The target is a TfoX/Sxy family protein from Chloroflexota.

Target sequence: MAWEKPSQELIDALEAVTPPPPVERRKMFGMPACFVNGYMFAGVFGHTIMLRLPEAEREKLLRNGGEPFAPMGRTMREYVCPPPSLVADRAKLRPWIKKAQAYAESLPPKQPKPRKGVAASRKPPRP

Starting binder: MIEEILEFLLSISPEDPKIYLRFLKRLERRLRNESGKPPTYTEFFEAIMGSSEEFEEAAKKAAQ

Predicted complex (target, then binder):
């Protein structure tokens, strides 16, 4: 399905359930996205929302009317789109946003902050 | 992968293709420098969604 510009209602729905700092709010091409620990864990894409979740939680949503997240036609296995009924109900959406945040926080830090050039080395000394 | 992403970006927000290409190439270079290897599709998409400043810089340089 072709991408379409997100409605203000959808943008507002994500913003209403976006957790406080340390979650970082970003926006690109009119689509808000939530980051923590260097990972995106929630965002608006077109007419829906995507969530980064552990496999078991993604499977739950897929069984209950969710869909794979496949921007530009390539599935991103780490993510899932919840069903429209969940997207429309902020009280039900919030626990899923919390799960996504917690999952992203559990992952290895993606872009650790530099520390005087010692701990920030990305190249291991091994071959 | 850049070609697919370029086509998508042009389809959702028409722009000079050189602006998008400059943005995507800079972003790929940054991700490669940070990890020491080419970014995965997921890593690249996530970076695109978080990189409004890099996009604005690419657009400014194209306008000069």
């Amino acid at each position: 399905m072709a991408w379409e510009k997100p409605s203000q209602e959808l943008i507002d729905a994500l913003e209403a359930v976006t957790p406080p700092p340390p979650v970082e709010r970003r926006k690109m091409f009119g689509m808000p996205a939530c980051f923590v620990n260097g990972y995106m864990f929630a965002g608006v894409f077109g007419h829906t929302i995507m969530l980064r979740l552990p496999e078991a939680e993604r499977e739950k949503l897929l069984r209950n009317g969710g869909e794979p997240f496949a921007p530009m036609g390539r599935t991103m296995r780490e993510y899932v789109c919840p069903p429209p009924s969940l997207v429309a109900d902020r009280a039900k959406l919030r626990p899923w946003i919390k799960k996504a945040q917690a999952y992203a926080e559990s992952l290895p830090p993606k872009q650790p902050k530099p520390r005087k050039g010692v701990a920030a080395s990305r190249k291991p000394p091994r071959p | 992968m850049i070609e697919e992403i370029l086509e998508f970006l042009l389809s959702i927000s028409p722009e000079d293709p050189k602006i998008y290409l400059r943005f995507l190439k800079r972003l790929e270079r940054r991700l490669r420098n940070e990890s020491g290897k080419p970014p995965t599709y997921t890593e690249f998409f996530e970076a695109i969604m978080g990189s409004s400043e890099e996009f604005e810089e690419a657009a400014k340089k194209a306008a000069q």

All structures here are models, and the effects on binding are computed estimates that no experiment has checked.

The first variant carried the binder mutations Glu7Pro/Phe45Tyr. Glu7 had no lasting contact, while Phe45, in helix 3, lay among the target's Met40, Phe45, Phe69, Pro71, Met72 and Met76. The variant ranked better and became the working design. Pro7 stayed out of contact, whereas Tyr45 filled much the same hydrophobic pocket and reached the target's Met50, making it the likelier contributor.

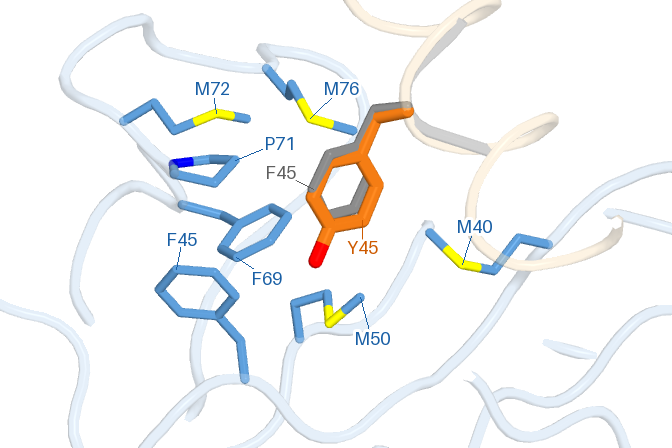
Phe45Tyr among the target's Met40, Met50, Phe69 and Met72, with the old side chain gray, the new one orange and target residues blue. These views use one predicted model apiece and draw its polar contacts as dashes; the text goes by what most predictions agree on, which may be fewer bonds.

Glu46Met replaced an acid that touched the target's Met40, formed a salt bridge with its Arg52 and hydrogen-bonded to its Tyr79. Computed binding fell sharply, and the complex could not be modeled reliably. Methionine probably could not replace the carboxylate's polar interactions.

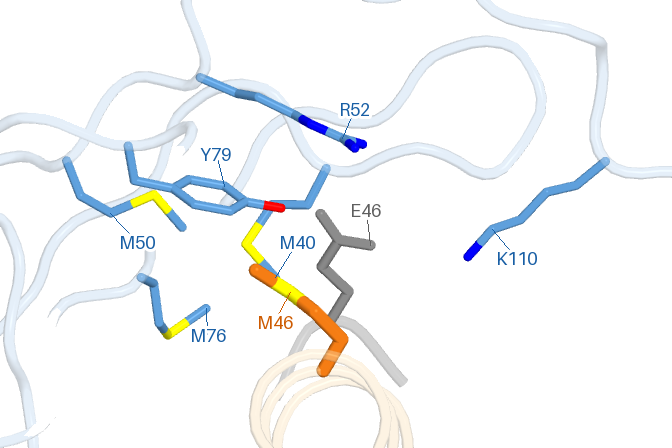
Glu46Met near the target's Met40, Arg52 and Tyr79.

In Ile5Thr/Glu34Ala, the original isoleucine rested on the target's Met72 and the glutamate had no regular partner. The pair was predicted to be harmless but was not kept. Thr5 still reached Met72 and Ala34 remained free, suggesting some tolerance at both positions.

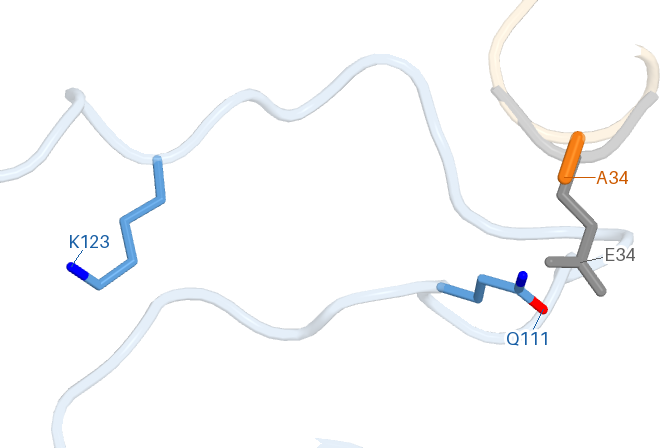
Glu34Ala with the target's Gln111 and Lys123.

Ile5Asn/Tyr45Leu changed that same contact with the target's Met72, along with the ring in the hydrophobic pocket. It ranked far worse and yielded no trustworthy pose. Leucine may have underfilled the pocket, though polar Asn5 could share the blame.

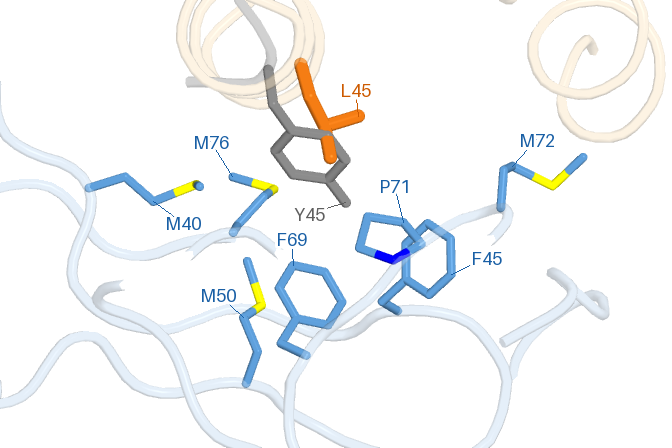
Tyr45Leu among the target's Met40, Phe45, Phe69 and Met72.

Phe8Ile/Leu9Asn altered helix 1, where Phe8 met the target's Phe45 and Met72, and Leu9 its Phe29. Computed binding went down. Neither replacement held a contact, and the binder's Ile5 and Phe23 lost theirs too, so this face probably needed its hydrophobic bulk.

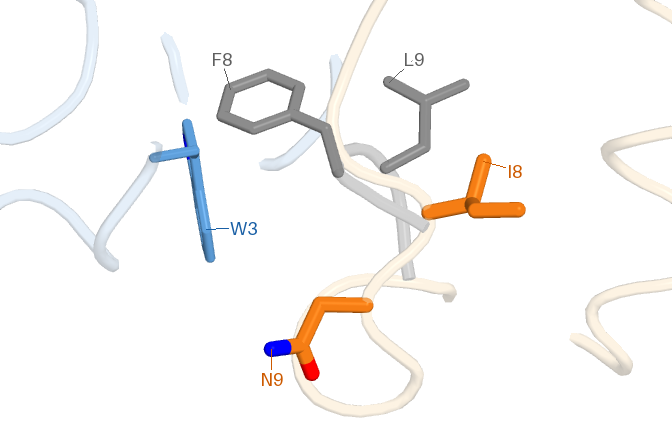
Phe8Ile/Leu9Asn near the target's Trp3, with the old binder overlaid on the new pose.

Next came Asn33Gln/Glu46Trp. Asn33 only grazed the target's Arg126, while Glu46 engaged its Met40, Arg52 and Tyr79. This variant ranked worse. Gln33 had no steady partner, and Trp46 kept a hydrogen bond to Tyr79 and spread across several target methionines. However, the salt bridge vanished and the binder shifted, pulling helix 2 off the target's Met28 and Phe29. The extra packing apparently did not repay these losses.

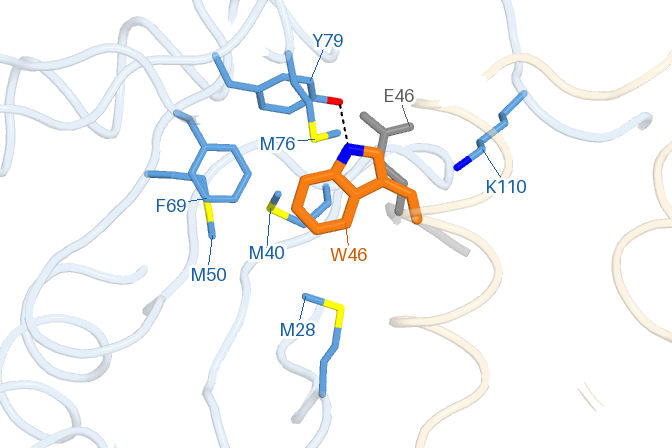
Glu46Trp among the target's Met28, Met40, Phe69 and Tyr79.

Glu4Gln/Glu34Trp replaced one acid paired with the target's Arg74 and another that was unengaged. It was predicted to be very harmful. Gln4 hydrogen-bonded to Arg74, and Trp34 lay against the target's Pro112, Lys113 and Pro114. The binder's Ile5 and Phe23 lost their packing, so reaching the target's tail may have disturbed the main interface.

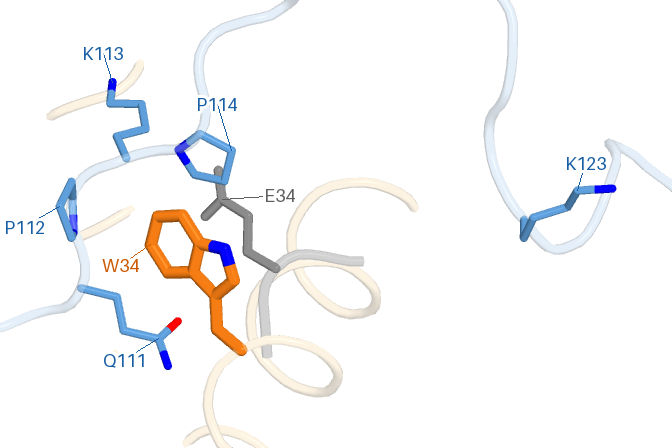
Glu34Trp beside the target's Pro112, Lys113 and Pro114.

Leu9Met/Tyr41Gly changed the leucine on the target's Phe29 and a helix 3 ring that covered its Met72, Arg74 and Met76. Computed binding declined. Met9 preserved its contact, but Gly41 merely brushed Met72. Losing the ring was the likelier cause, and glycine also tends to destabilize helices.

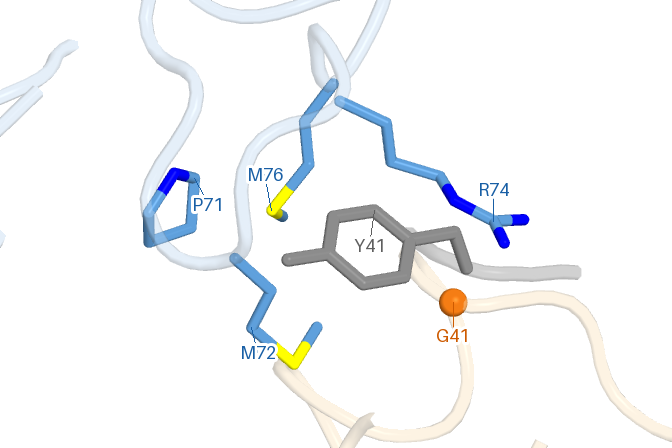
Tyr41Gly beside the target's Pro71, Met72, Arg74 and Met76.

Glu4Leu, made alone, removed the salt bridge to the target's Arg74. It ranked better and joined the working design. Leu4 nestled against both Arg74 and Met72, and the binder's Tyr41 gained packing on the target's Pro71. Arginine has a nonpolar stem, and covering it together with a methionine was probably worth more than the charge pair.

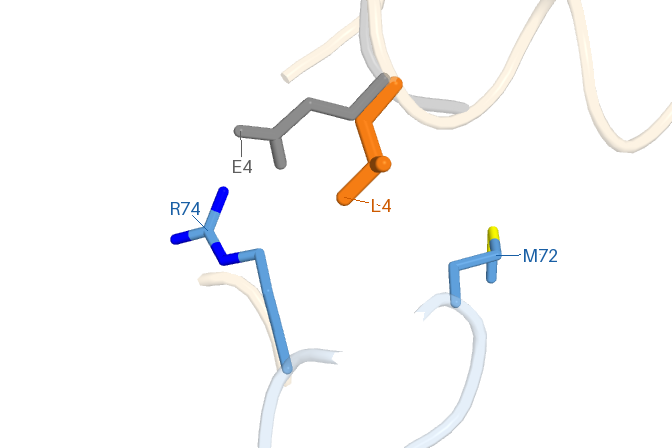
Glu4Leu beside the target's Met72 and Arg74.

Tyr41Phe/Ser52Pro followed. Tyr41 packed along the target's loop from Pro71 to Met76, hydrogen-bonding to the Pro71 backbone, while Ser52 in helix 4 skimmed the target's Lys27 and Met28. Computed binding rose greatly, and both mutations were carried forward. Phe41 gave up the hydrogen bond but added contact with Met72, and Pro52 settled against the target's Arg26 and Met28. Better nonpolar contact at either site could explain the gain, and proline may also have steadied the start of its helix.

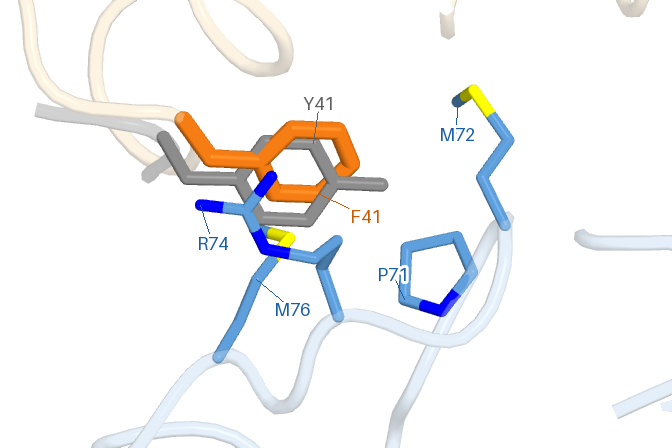
Tyr41Phe with the target's Pro71, Met72, Arg74 and Met76.

Glu46Asn/Gly50Asp altered the glutamate contacting the target's Met40 and Tyr79, and a glycine lying lightly against its Arg26 and Phe35. The variant ranked far below the working design. With no dependable pose, the contacts could not show which mutation was responsible.

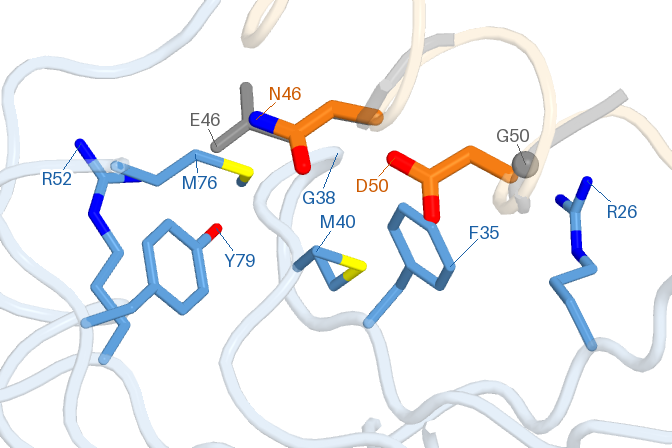
Glu46Asn/Gly50Asp near the target's Arg26, Phe35, Met40 and Tyr79, with the variant overlaid on the earlier pose.

Thr42Pro/Gly50Asp paired the same glycine mutation with replacement of a threonine on the target's Met76. Computed binding dropped steeply. Pro42 touched the target's Arg74 and Met76, and Asp50 formed a salt bridge with its Lys110, but the binder moved and helix 1 lost several contacts. Proline may have distorted helix 3, or aspartate may not have fitted where glycine had been.

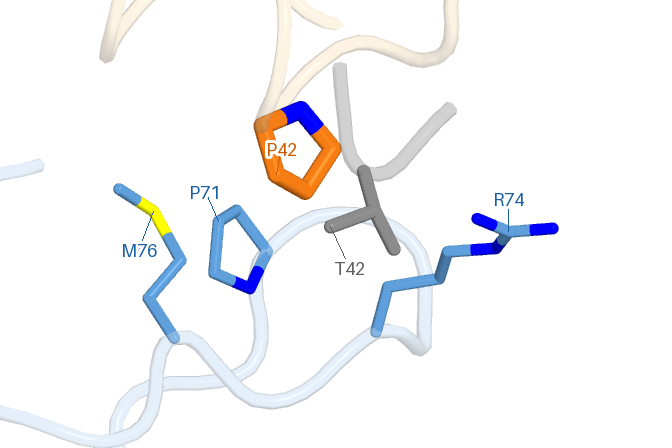
Thr42Pro near the target's Pro71, Arg74 and Met76, with the old binder overlaid on the new pose.

Ile48Phe enlarged a helix 3 residue resting on the target's Phe29. The prediction was strongly unfavorable. Phe48 reached the target's Met28 as well, but the binder's Tyr45 lost touch with the target's Phe45. The ring may have been too bulky to let the rest of the helix sit properly.

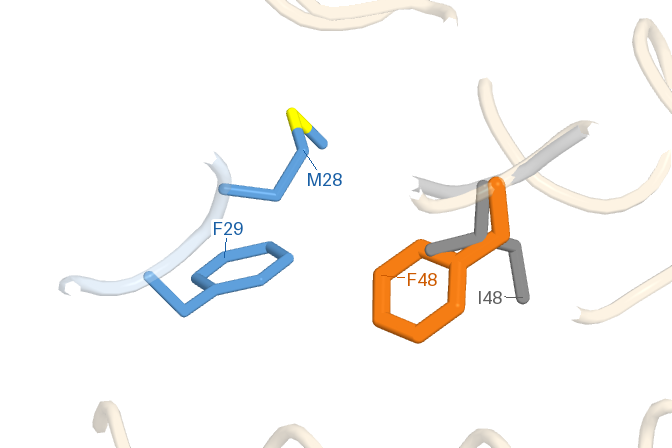
Ile48Phe beside the target's Met28 and Phe29.

Ile5Leu/Phe41Trp changed two residues that shared the target's Met72, with Phe41 also covering its Pro71, Arg74 and Met76. It ranked much worse. Trp41 kept those partners and added a hydrogen bond to the Arg74 backbone, yet the binder's Leu4, Leu5 and Tyr45 all lost Met72. The larger ring may have displaced this loop, although the effect of Leu5 could not be separated.

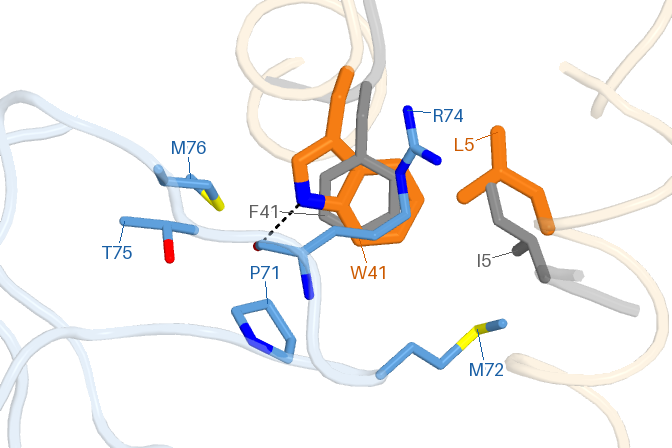
Ile5Leu/Phe41Trp along the target's Pro71, Met72, Arg74 and Met76.

Glu46Asn on its own shortened and neutralized the side chain contacting the target's Met40 and Tyr79. Computed binding went far down. Asn46 retained both contacts, while the binder's Ile48 left the target's Phe29, so the contacts explained little of so large a loss. Glutamate's charge may have mattered near the target's Arg52 and Lys110, even without a steady salt bridge in this working design.

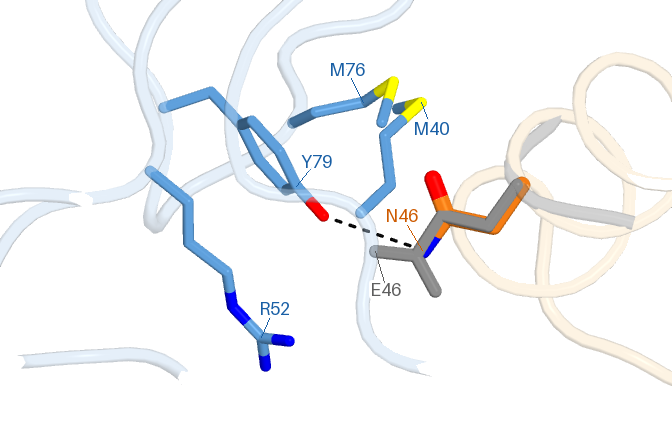
Glu46Asn with the target's Met40, Arg52 and Tyr79.

In Met49Phe/Pro52Arg, the methionine had lain on the target's Met28, Met31 and Met40, and the proline on its Arg26 and Met28. The pair was predicted to do considerable harm. Phe49 extended to the target's Arg26, Ala33 and Phe35, and the binder's Arg52 hydrogen-bonded to the backbone of the target's Lys27. However, the binder's Phe23 and Phe55 came off Met28. Crowding by the rigid ring, or a positive charge near Arg26, could have been responsible.

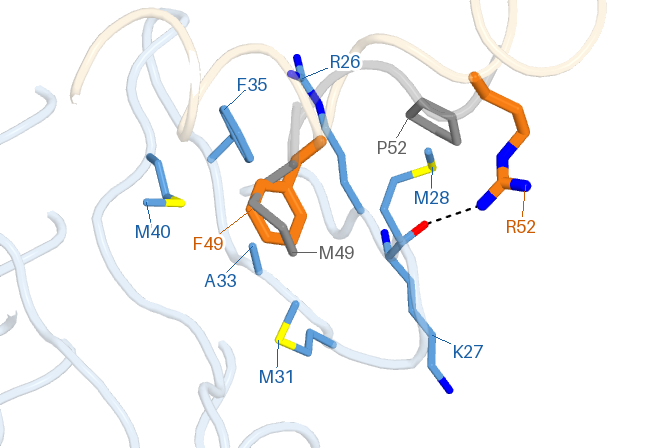
Met49Phe/Pro52Arg among the target's Arg26, Lys27, Met28, Met31 and Phe35.

Leu9Ile/Gly50Trp changed the leucine on the target's Phe29 and the glycine close to its Arg26 and Phe35. This variant ranked far worse. Ile9 kept its partner, while Trp50 lay across the target's Glu24, Arg26 and Phe35 and made a backbone hydrogen bond to Arg26. These added contacts did not explain the decline, though tryptophan may have strained a closely fitting site.

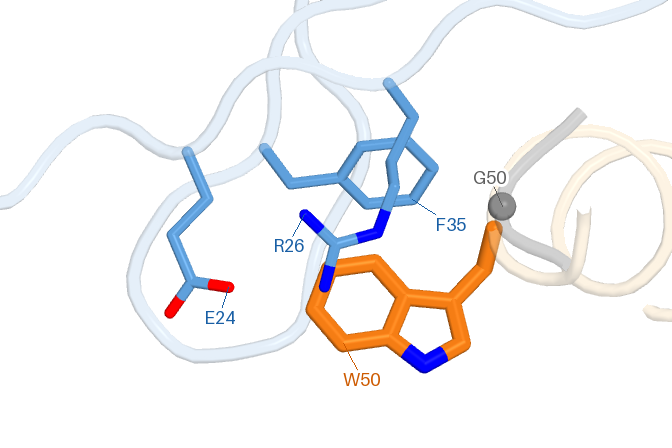
Gly50Trp against the target's Glu24, Arg26 and Phe35.

The best design overall carried Glu4Leu/Glu7Pro/Tyr41Phe/Phe45Tyr/Ser52Pro. It ranked far better than the starting binder, and its interface was modeled with confidence.

Final binder: MIELILPFLLSISPEDPKIYLRFLKRLERRLRNESGKPPTFTEFYEAIMGSPEEFEEAAKKAAQ

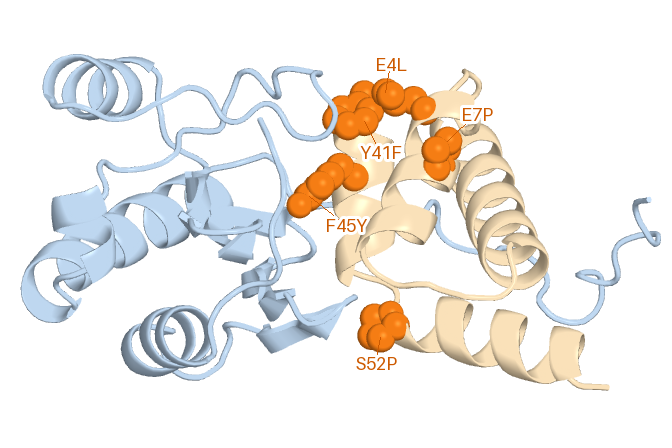
The final complex, with the target pale blue, the binder pale orange and the side chains that differ from the start as orange spheres.

For this methionine-rich target surface, the predictions favor closely fitted hydrophobic side chains. Binder helix 3 carries the center, with tyrosine at 45 in the pocket around the target's Met40 and Phe69, phenylalanine at 41 on the loop from Pro71 to Met76, and isoleucine at 48 and methionine at 49 on the patch from Met28 to Met31. Helix 1 contributes Leu4, Ile5 and Phe8 around the target's Met72, and Leu9 on its Phe29. The binder's Phe23, Pro52 and Phe55 cover the target's Met28. The main polar preference is glutamate at binder position 46, which outranked every variant replacing it.

The predictions argue against a ring at 48 and against removing the rings at 8, 41 and 45. They also favor keeping glycine at 50 and avoiding extra bulk at 34, 41 and 49. Apart from position 48, that evidence comes from paired mutations and is less certain. Additional contacts often accompanied poorer computed binding, especially when existing packing on the target's Met28, Phe29 or Met72 was lost.